Interviewer: What is the target?

Designer: ClpS from Bdellovibrionales, an adapter protein of the ATP-dependent Clp protease. The binder is a helical miniprotein of 73 residues.

Interviewer: The target sequence is: MRLSNDSHDDSYREEDDNHSQTGILEKTKTKTKKPSLYKVILLNDDYTPMDFVILVLMKFFKKSEQEATQIMLNVHQKGSGLAGVFPFEVAETKVYQVNGLAKNQKYPLKCILEKE

The starting binder is: QNEIDRLVYRLRRTFLRMSKRILRAIRREEDEEERRRLIRRFRRNFEFFRRILSRLRPEVGEYFYLFFIYLSQ

Co-folded model of the target and the binder:
Amino acid sequence: MRLSNDSHDDSYREEDDNHSQTGILEKTKTKTKKPSLYKVILLNDDYTPMDFVILVLMKFFKKSEQEATQIMLNVHQKGSGLAGVFPFEVAETKVYQVNGLAKNQKYPLKCILEKE
Amino acid sequence: QNEIDRLVYRLRRTFLRMSKRILRAIRREEDEEERRRLIRRFRRNFEFFRRILSRLRPEVGEYFYLFFIYLSQ
């Protein structure tokens, strides 16, 4: 029953399996993985008010008014703007928050994820 | 200084381009309720630009007031 050994350090003489959970944890402790990061990107449209875009950037992405204004202008002039970079779960939450607020206000503003 | 001047320049250009698009959409719109909605959104953006430009360069805010009077005709 036991015997799917992939070999990290499971090749043993047995006793009952002194591959303790502790030993497994020690191996995983030596491998620290950095989370993948995702860009949260606002897309341009001709109808969402500019002050709403500024509000979104200040409220959900903690931008100053000047920073939010620069990003809003990138959205208008370049078609999209980078609102921030986050681990997946945080980025997904930001997208949900922005798209939900825009939909509630009946604005067509869209926010998307893009893996960095 | 130079960063504020560049921001003011970008804001003015963006406002003018957006204004042309929205005003054209207002003139083309046949449904009166939708036209009024577009006018409200234009006015909201105009007031936003006026306020932020006035904080950065007070003299620029006066020019946007005159532009608004022209558009209201």
């Amino acid at each position: 029953m036991r015997l799917s050994n992939d070999s990290h350090d499971d090749s043993y003489r047995e006793e009952d399996d002194n591959h303790s959970q502790t030993g497994i944890l020690e191996k995983t402790k030596t491998k620290t993985k950095k989370p993948s990061l995702y860009k949260v990107i606002l897309l341009n449209d001709d109808y969402t008010p500019m002050d709403f875009v500024i509000l979104v950037l200040m409220k959900f992405f903690k931008k100053s008014e000047q920073e939010a204004t620069q990003i809003m202008l990138n959205v208008h002039q370049k078609g999209s703007g980078l609102a921030g970079v986050f681990p997946f779960e945080v980025a997904e939450t930001k997208v949900y928050q922005v798209n939900g607020l825009a939909k509630n206000q009946k604005y067509p503003l869209k926010c998307i994820l893009e893996k960095e | 200084q130079n960063e504020i001047d560049r921001l003011v320049y970008r804001l003015r250009r963006t406002f003018l381009r957006m204004s042309k698009r929205i005003l054209r959409a207002i003139r083309r719109e046949e449904d009166e309720e939708e036209r009024r909605r577009l006018i409200r959104r234009f006015r909201r953006n105009f007031e936003f630009f006026r306020r932020i430009l006035s904080r950065l360069r007070p003299e620029v805010g006066e020019y946007f007031y005159l532009f608004f009077i022209y558009l209201s005709q």

Where do they meet?

Designer: The site combines helical target residues, including Met50, Asp51, Glu65, Leu73, His76 and Gln77, with loops carrying Asp46, Tyr47, Lys106 and Tyr107. The binder's first two helices lie against it. Every structure and binding verdict here comes from computation, not measurement.

Interviewer: Would mutating binder Arg55 to Tyr make predicted binding weaker or stronger?

Designer: Much weaker, most likely. Arg55, on the second helix, forms a salt bridge with target Glu65, and the mutant has no reliable docked position. Tyrosine cannot supply the positive charge, which may be why. Arg55 stays.

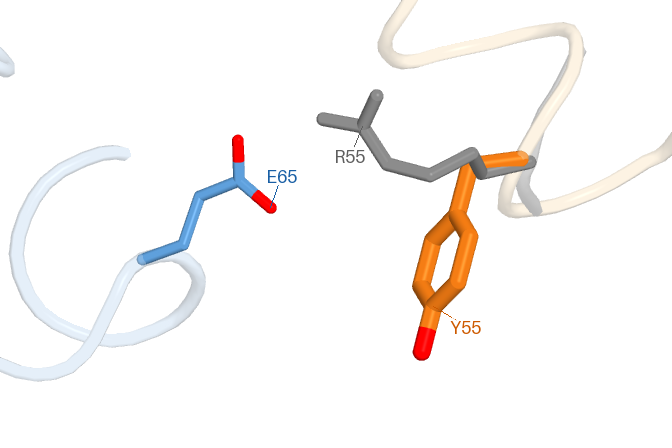
Arg55 to Tyr near target Glu65, overlaid on the parent's pose, with the old side chain gray, the new one orange and target residues blue. Here and below, any dashes link polar atoms that lie close in one sampled model; the text counts only contacts that most of the models share.

Interviewer: Do Arg21 to Glu, Leu38 to Asn and Phe49 to Asp together leave affinity intact?

Designer: No, predicted affinity drops sharply, and we keep the parent. The model cannot place this mutant with confidence. Arg21 pairs with target Asp46, which glutamate would tend to repel. Leu38 and Phe49 have no steady target contact, but polar replacements could unsettle the fold. The blame can't be divided.

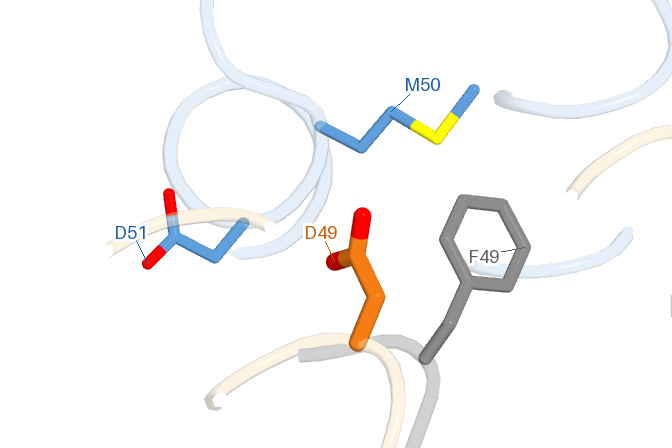
Phe49 to Asp, overlaid on the parent's pose, with target Met50 and Asp51.

Interviewer: How does Phe49 to His alone look for binding?

Designer: Very poor; predicted binding deteriorates badly, so Phe49 stays. Again no convincing complex emerges, and direct contacts don't explain it. Both mutants with a polar residue here fare badly, so I infer that the hydrophobic ring helps hold the binder's helices in position.

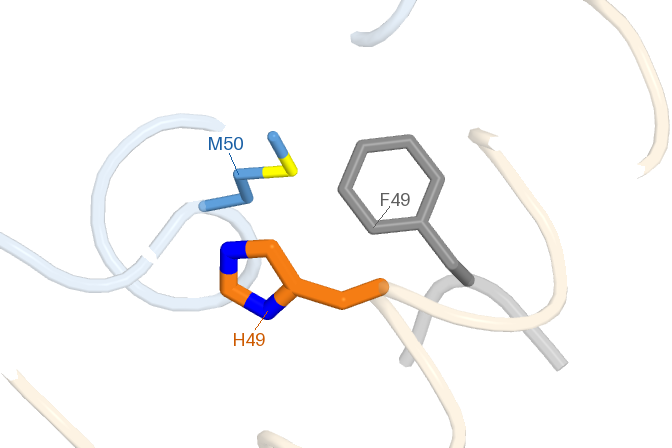
Phe49 to His, with target Met50.

Interviewer: Is the Arg21 to Lys mutant predicted to bind more weakly than the parent, or more strongly?

Designer: More strongly, by the prediction, and it becomes the parent. Like arginine, lysine on this first helix rests against target Asp46 and forms a salt bridge with it. The contacts don't account for the gain, though the smaller charged tip may fit more easily.

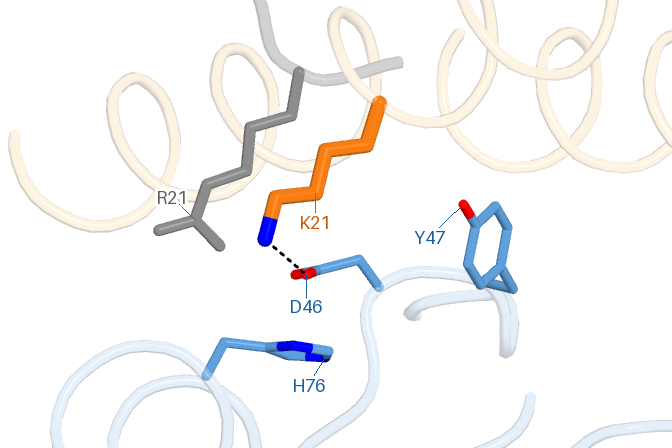
Arg21 to Lys, with target Asp46, Tyr47 and His76.

Interviewer: Does affinity survive Met18 to Leu?

Designer: Predicted affinity actually rises a great deal, making this the new parent. Met18 lies against target Met50 and His76. Leucine keeps those contacts and also touches target Asp46. Its compact, branched shape probably suits this space better than methionine's flexible chain.

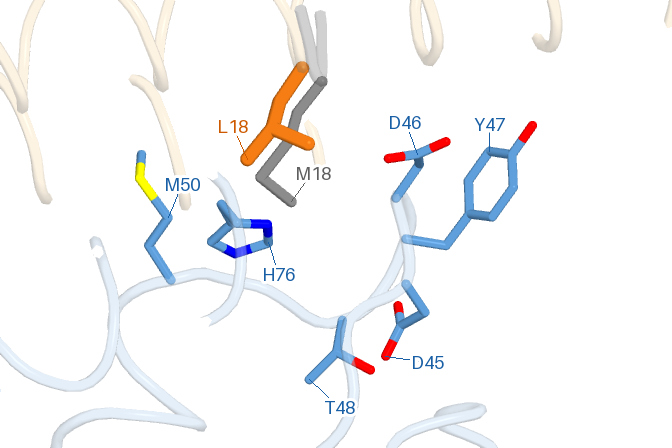
Met18 to Leu, with target Asp46, Met50, His76 and their neighbours.

Interviewer: What is the outlook for Arg10 to Lys, Arg17 to Lys and Ile22 to Ala?

Designer: Very poor; modelled binding falls steeply, and none is kept. Arg10 hydrogen-bonds to target Gln70, Asn74 and Gln77, while lysine retains only the Asn74 bond and packing on target Leu73. Lys17 loses arginine's salt bridge to target Asp46 and its bond to the His76 backbone. Ala22 no longer reaches target Tyr47. Arginine's broad tip can bond to several partners at once, which may matter, but any of these losses could contribute.

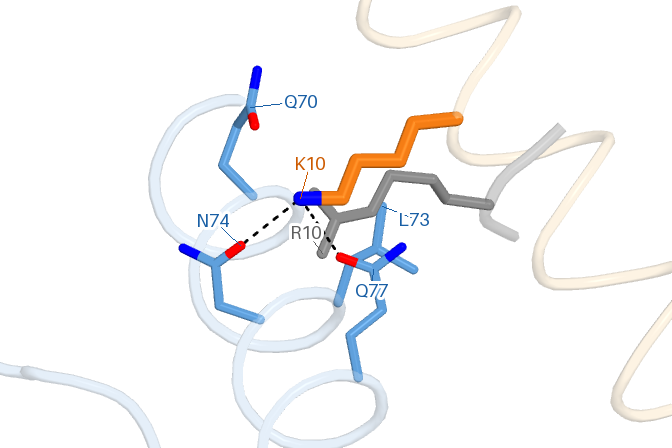
Arg10 to Lys, with target Gln70, Leu73, Asn74 and Gln77.

Interviewer: Is predicted binding weaker or stronger with Thr14 to Val, Arg37 to Phe and Arg41 to Ile?

Designer: Far stronger, most likely, and all three carry forward. Val14 gives up threonine's hydrogen bond to target Gln77 but packs against target Met50, Leu73, His76 and Gln77. On the second helix, Arg37 sits near the like charge of target Lys106, whereas phenylalanine lies against Lys106 and Tyr107. Ile41 trades arginine's contacts with that same target pair for packing on target Tyr47. More nonpolar contact and less repulsion plausibly help, though no single mutation can take the credit.

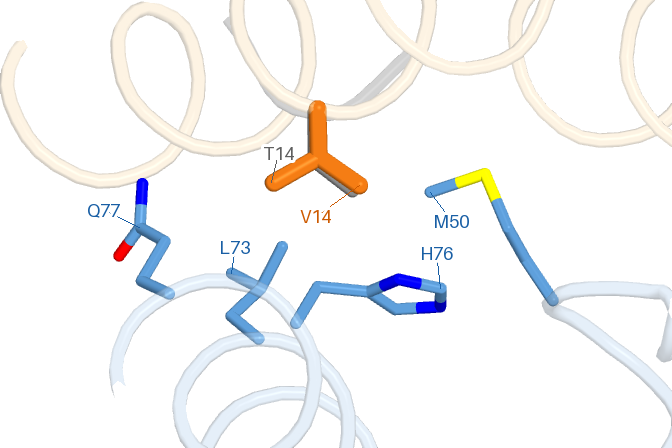
Thr14 to Val, with target Met50, Leu73, His76 and Gln77.

Interviewer: Does Ile41 to Phe preserve affinity?

Designer: No, predicted affinity drops, so Ile41 stays. The ring spreads beyond target Tyr47 to Asp46, Thr48 and Pro49. However, binder Val14 and Leu18 lose target Met50, and binder Arg17 loses its salt bridge. The extra bulk seems to shift the binder, trading away more useful contacts.

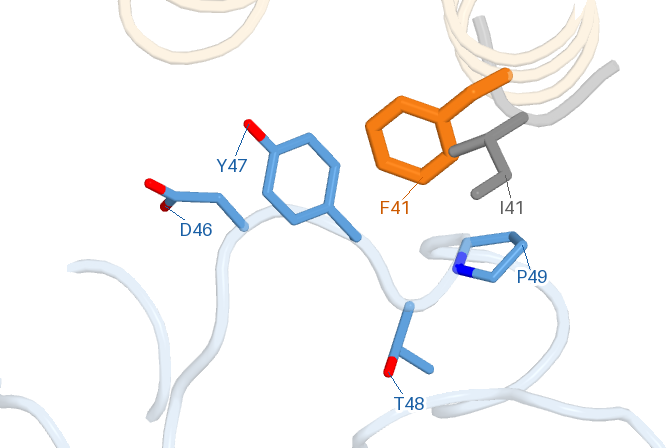
Ile41 to Phe, with target Asp46, Tyr47, Thr48 and Pro49.

Interviewer: How do Phe46 to Ala, Phe64 to Leu and Leu66 to Ala look?

Designer: Unremarkable, with predicted binding about unchanged, so the parent stands. Binder position 46 is on the second helix and the others are on the third. None holds a steady target contact before or after, which probably explains the tolerance.

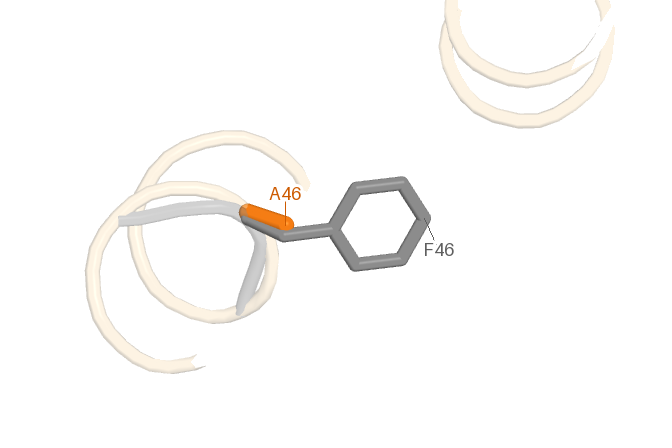
Phe46 to Ala, with no target residue close enough to draw.

Interviewer: Would Arg12 to Thr, Leu18 to Lys and Asn45 to Asp weaken modelled binding or strengthen it?

Designer: Probably neither; it is roughly equal, and they aren't adopted. Position 12 stays clear of the target. Lys18 keeps leucine's contacts and adds a hydrogen bond to the backbone of target Thr48, so its hydrocarbon stem may stand in for leucine. Asp45, like asparagine, touches target Met50 and bonds to its backbone. Binder Arg17 loses its salt bridge, and gains and losses could be cancelling.

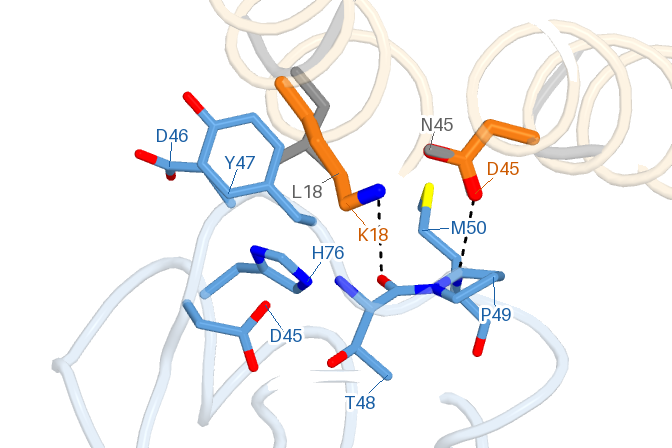
Leu18 to Lys and Asn45 to Asp, with target Asp46, Thr48, Met50, His76 and their neighbours.

Interviewer: Is affinity intact after Leu18 to Tyr?

Designer: No, it is predicted to fall, and Leu18 stays. Tyrosine keeps target Met50 but loses Asp46 and His76. Elsewhere, binder Val14 parts from target Met50 and binder Phe37 from target Lys106. A broad, rigid ring apparently fits less well here than an aliphatic chain.

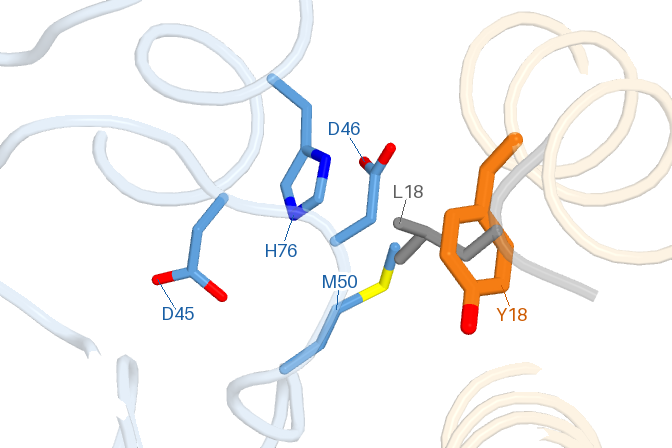
Leu18 to Tyr, with target Asp45, Asp46, Met50 and His76.

Interviewer: How does Ile22 to Leu look for binding?

Designer: Unremarkable; modelled binding holds level, and we keep Ile22. Both side chains rest on target Tyr47, whose ring seems indifferent to where they branch.

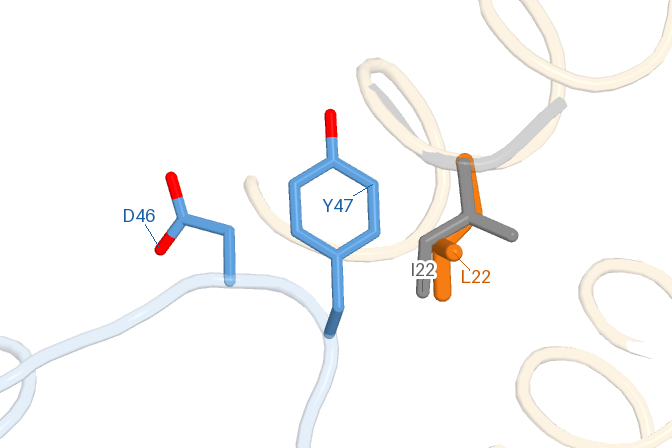
Ile22 to Leu, with target Asp46 and Tyr47.

Interviewer: Is the Leu11 to Asp mutant expected to bind more weakly than the parent, or more strongly?

Designer: More weakly, by the prediction, so Leu11 stays. Aspartate still touches target Leu73 and gains a hydrogen bond to target Gln77. But neighbouring binder Arg10 loses its bonds to target Asn74 and Gln77, and its packing on Leu73. A charge beside this hydrophobic surface appears to disrupt more than it adds.

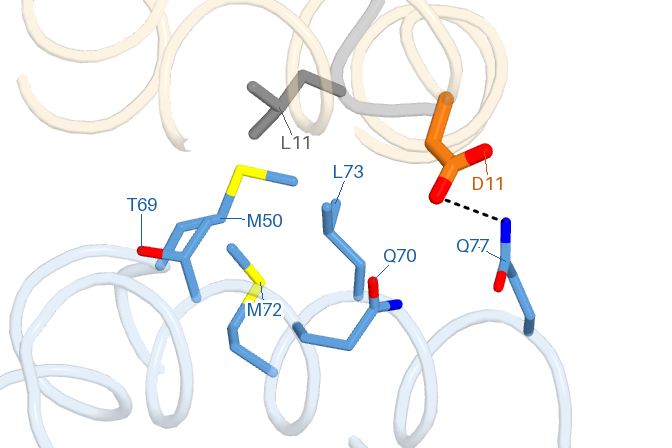
Leu11 to Asp, with target Leu73, Gln77 and their neighbours.

Interviewer: Does Ser72 to Val leave affinity intact?

Designer: Yes, in the prediction it does, with no gain to carry forward. At this end of the third helix, neither residue engages the target.

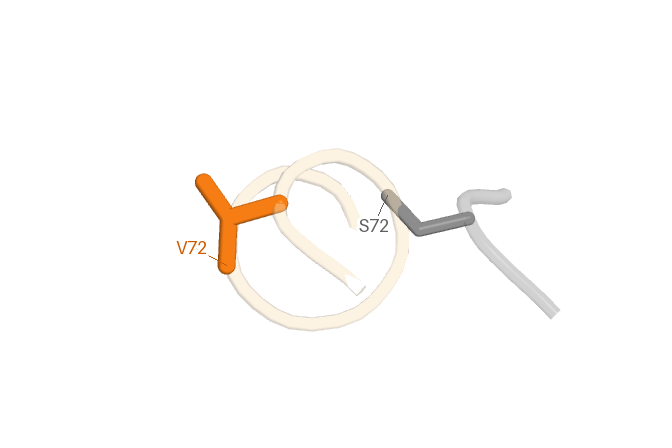
Ser72 to Val, with the parent overlaid on the mutant's pose and no target residue close enough to draw.

Interviewer: How do Arg10 to His, Phe37 to Ile and Phe48 to Lys look?

Designer: Very poor; predicted binding deteriorates greatly, and the parent stands. No dependable pose appears. Histidine is probably too short for Arg10's hydrogen bonds, and isoleucine lacks the ring that meets target Lys106 and Tyr107. Lysine puts a charge where Phe48 covers target Met50, Asp51, Ile54 and Met72, a mostly hydrophobic patch. Their separate effects are unknown.

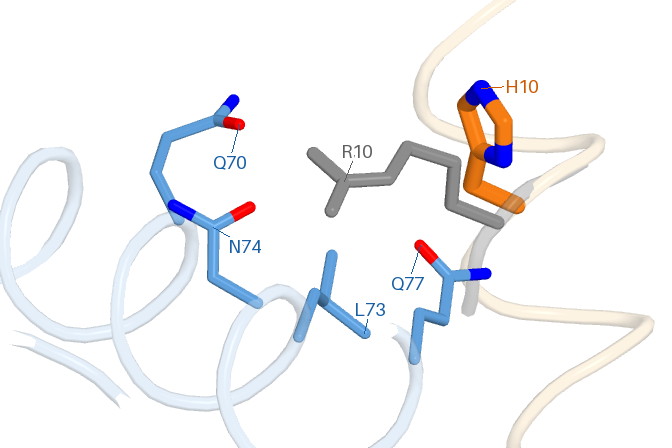
Arg10 to His, overlaid on the parent's pose, with target Gln70, Leu73, Asn74 and Gln77.

Interviewer: Is computed binding weaker or stronger with Arg12 to Thr by itself?

Designer: Probably neither, so Arg12 stays. The position makes no lasting target contact either way. That suggests it hides no large effect in the earlier mutant with Lys18 and Asp45.

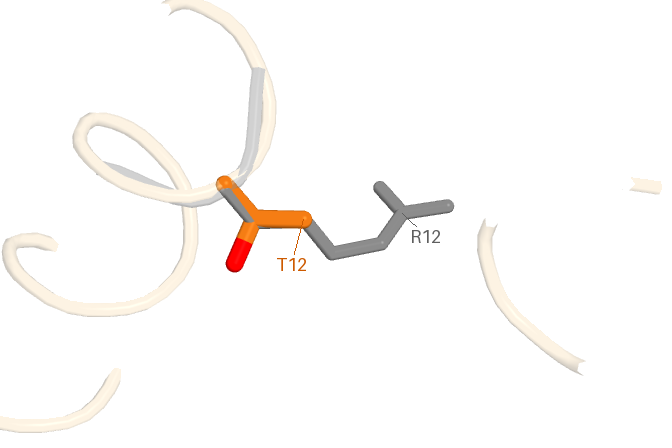
Arg12 to Thr, with no target residue close enough to draw.

Interviewer: Does affinity hold with Leu7 to Phe, Ile22 to Thr and Phe37 to His?

Designer: Yes, computed affinity is about the same, and the parent is unchanged. Leu7 only grazes the target, while phenylalanine settles against target Thr69 and Leu73. Thr22 still meets target Tyr47. His37 keeps the packing on target Lys106 and Tyr107 and adds a bond to the Lys106 backbone. Meanwhile binder Val14 loses target Met50 and binder Phe48 loses target Met72, perhaps offsetting the gains.

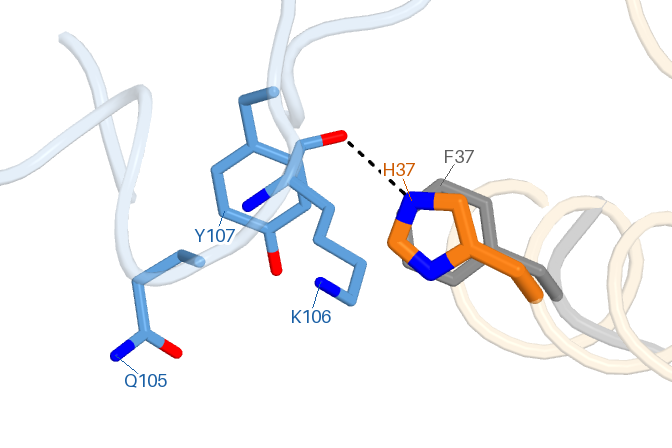
Phe37 to His, with target Gln105, Lys106 and Tyr107.

Interviewer: What is the outlook for Arg24 to Gly?

Designer: Unremarkable, with predicted binding unchanged, so it isn't kept. Neither residue has a steady target contact. Glycine can destabilize a helix, but no cost to binding shows here.

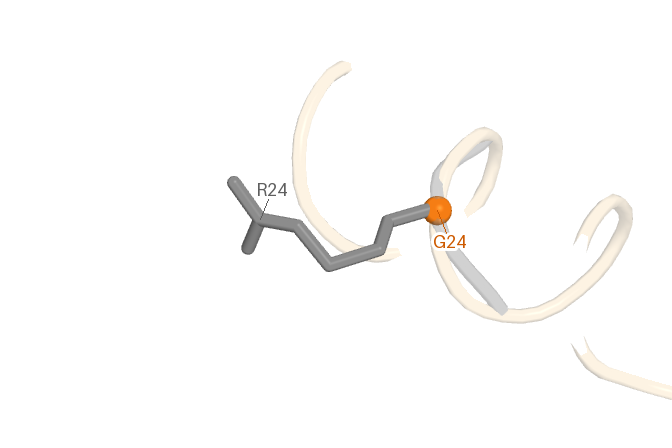
Arg24 to Gly, with no target residue close enough to draw.

Interviewer: Which design comes out best overall?

Designer: The one carrying Thr14 to Val, Met18 to Leu, Arg21 to Lys, Arg37 to Phe and Arg41 to Ile. It is predicted to bind far better than the starting binder, with a confidently modelled interface.

Its sequence is: QNEIDRLVYRLRRVFLRLSKKILRAIRREEDEEERRFLIRIFRRNFEFFRRILSRLRPEVGEYFYLFFIYLSQ

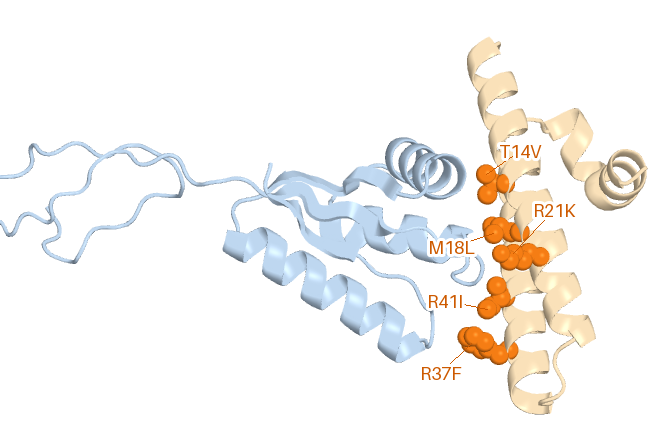
The whole final complex, with the target pale blue, the binder pale orange and the side chains that differ from the start as orange spheres.

Interviewer: So what does this target want from a binder?

Designer: The predictions favor a nonpolar centre: binder Leu11, Val14, Leu18 and Phe48 over the target surface around Met50, Leu73 and His76. Beside it, they favor medium-sized side chains at binder positions 22 and 41 against target Tyr47, and a ring at 37 against target Lys106 and Tyr107, though some of that evidence comes from combined mutations.

Around this centre, they favor positive binder residues facing the target's acids: Arg17 and Lys21 at Asp46, Arg44 at Asp51, and Arg55 at Glu65. Binder Arg10 supplies hydrogen bonds to target Gln70, Asn74 and Gln77, and binder Asn45 bonds to the backbone of target Met50.

On the binder, they argue against bulky rings at 18 or 41, aspartate at 11, tyrosine at 55 and polar replacements for Phe49, even though it makes no steady target contact. Both combinations that replace Arg10 also fare badly. Binder positions 12, 24, 46, 64, 66 and 72 tolerate the changes tried but offer no predicted gain.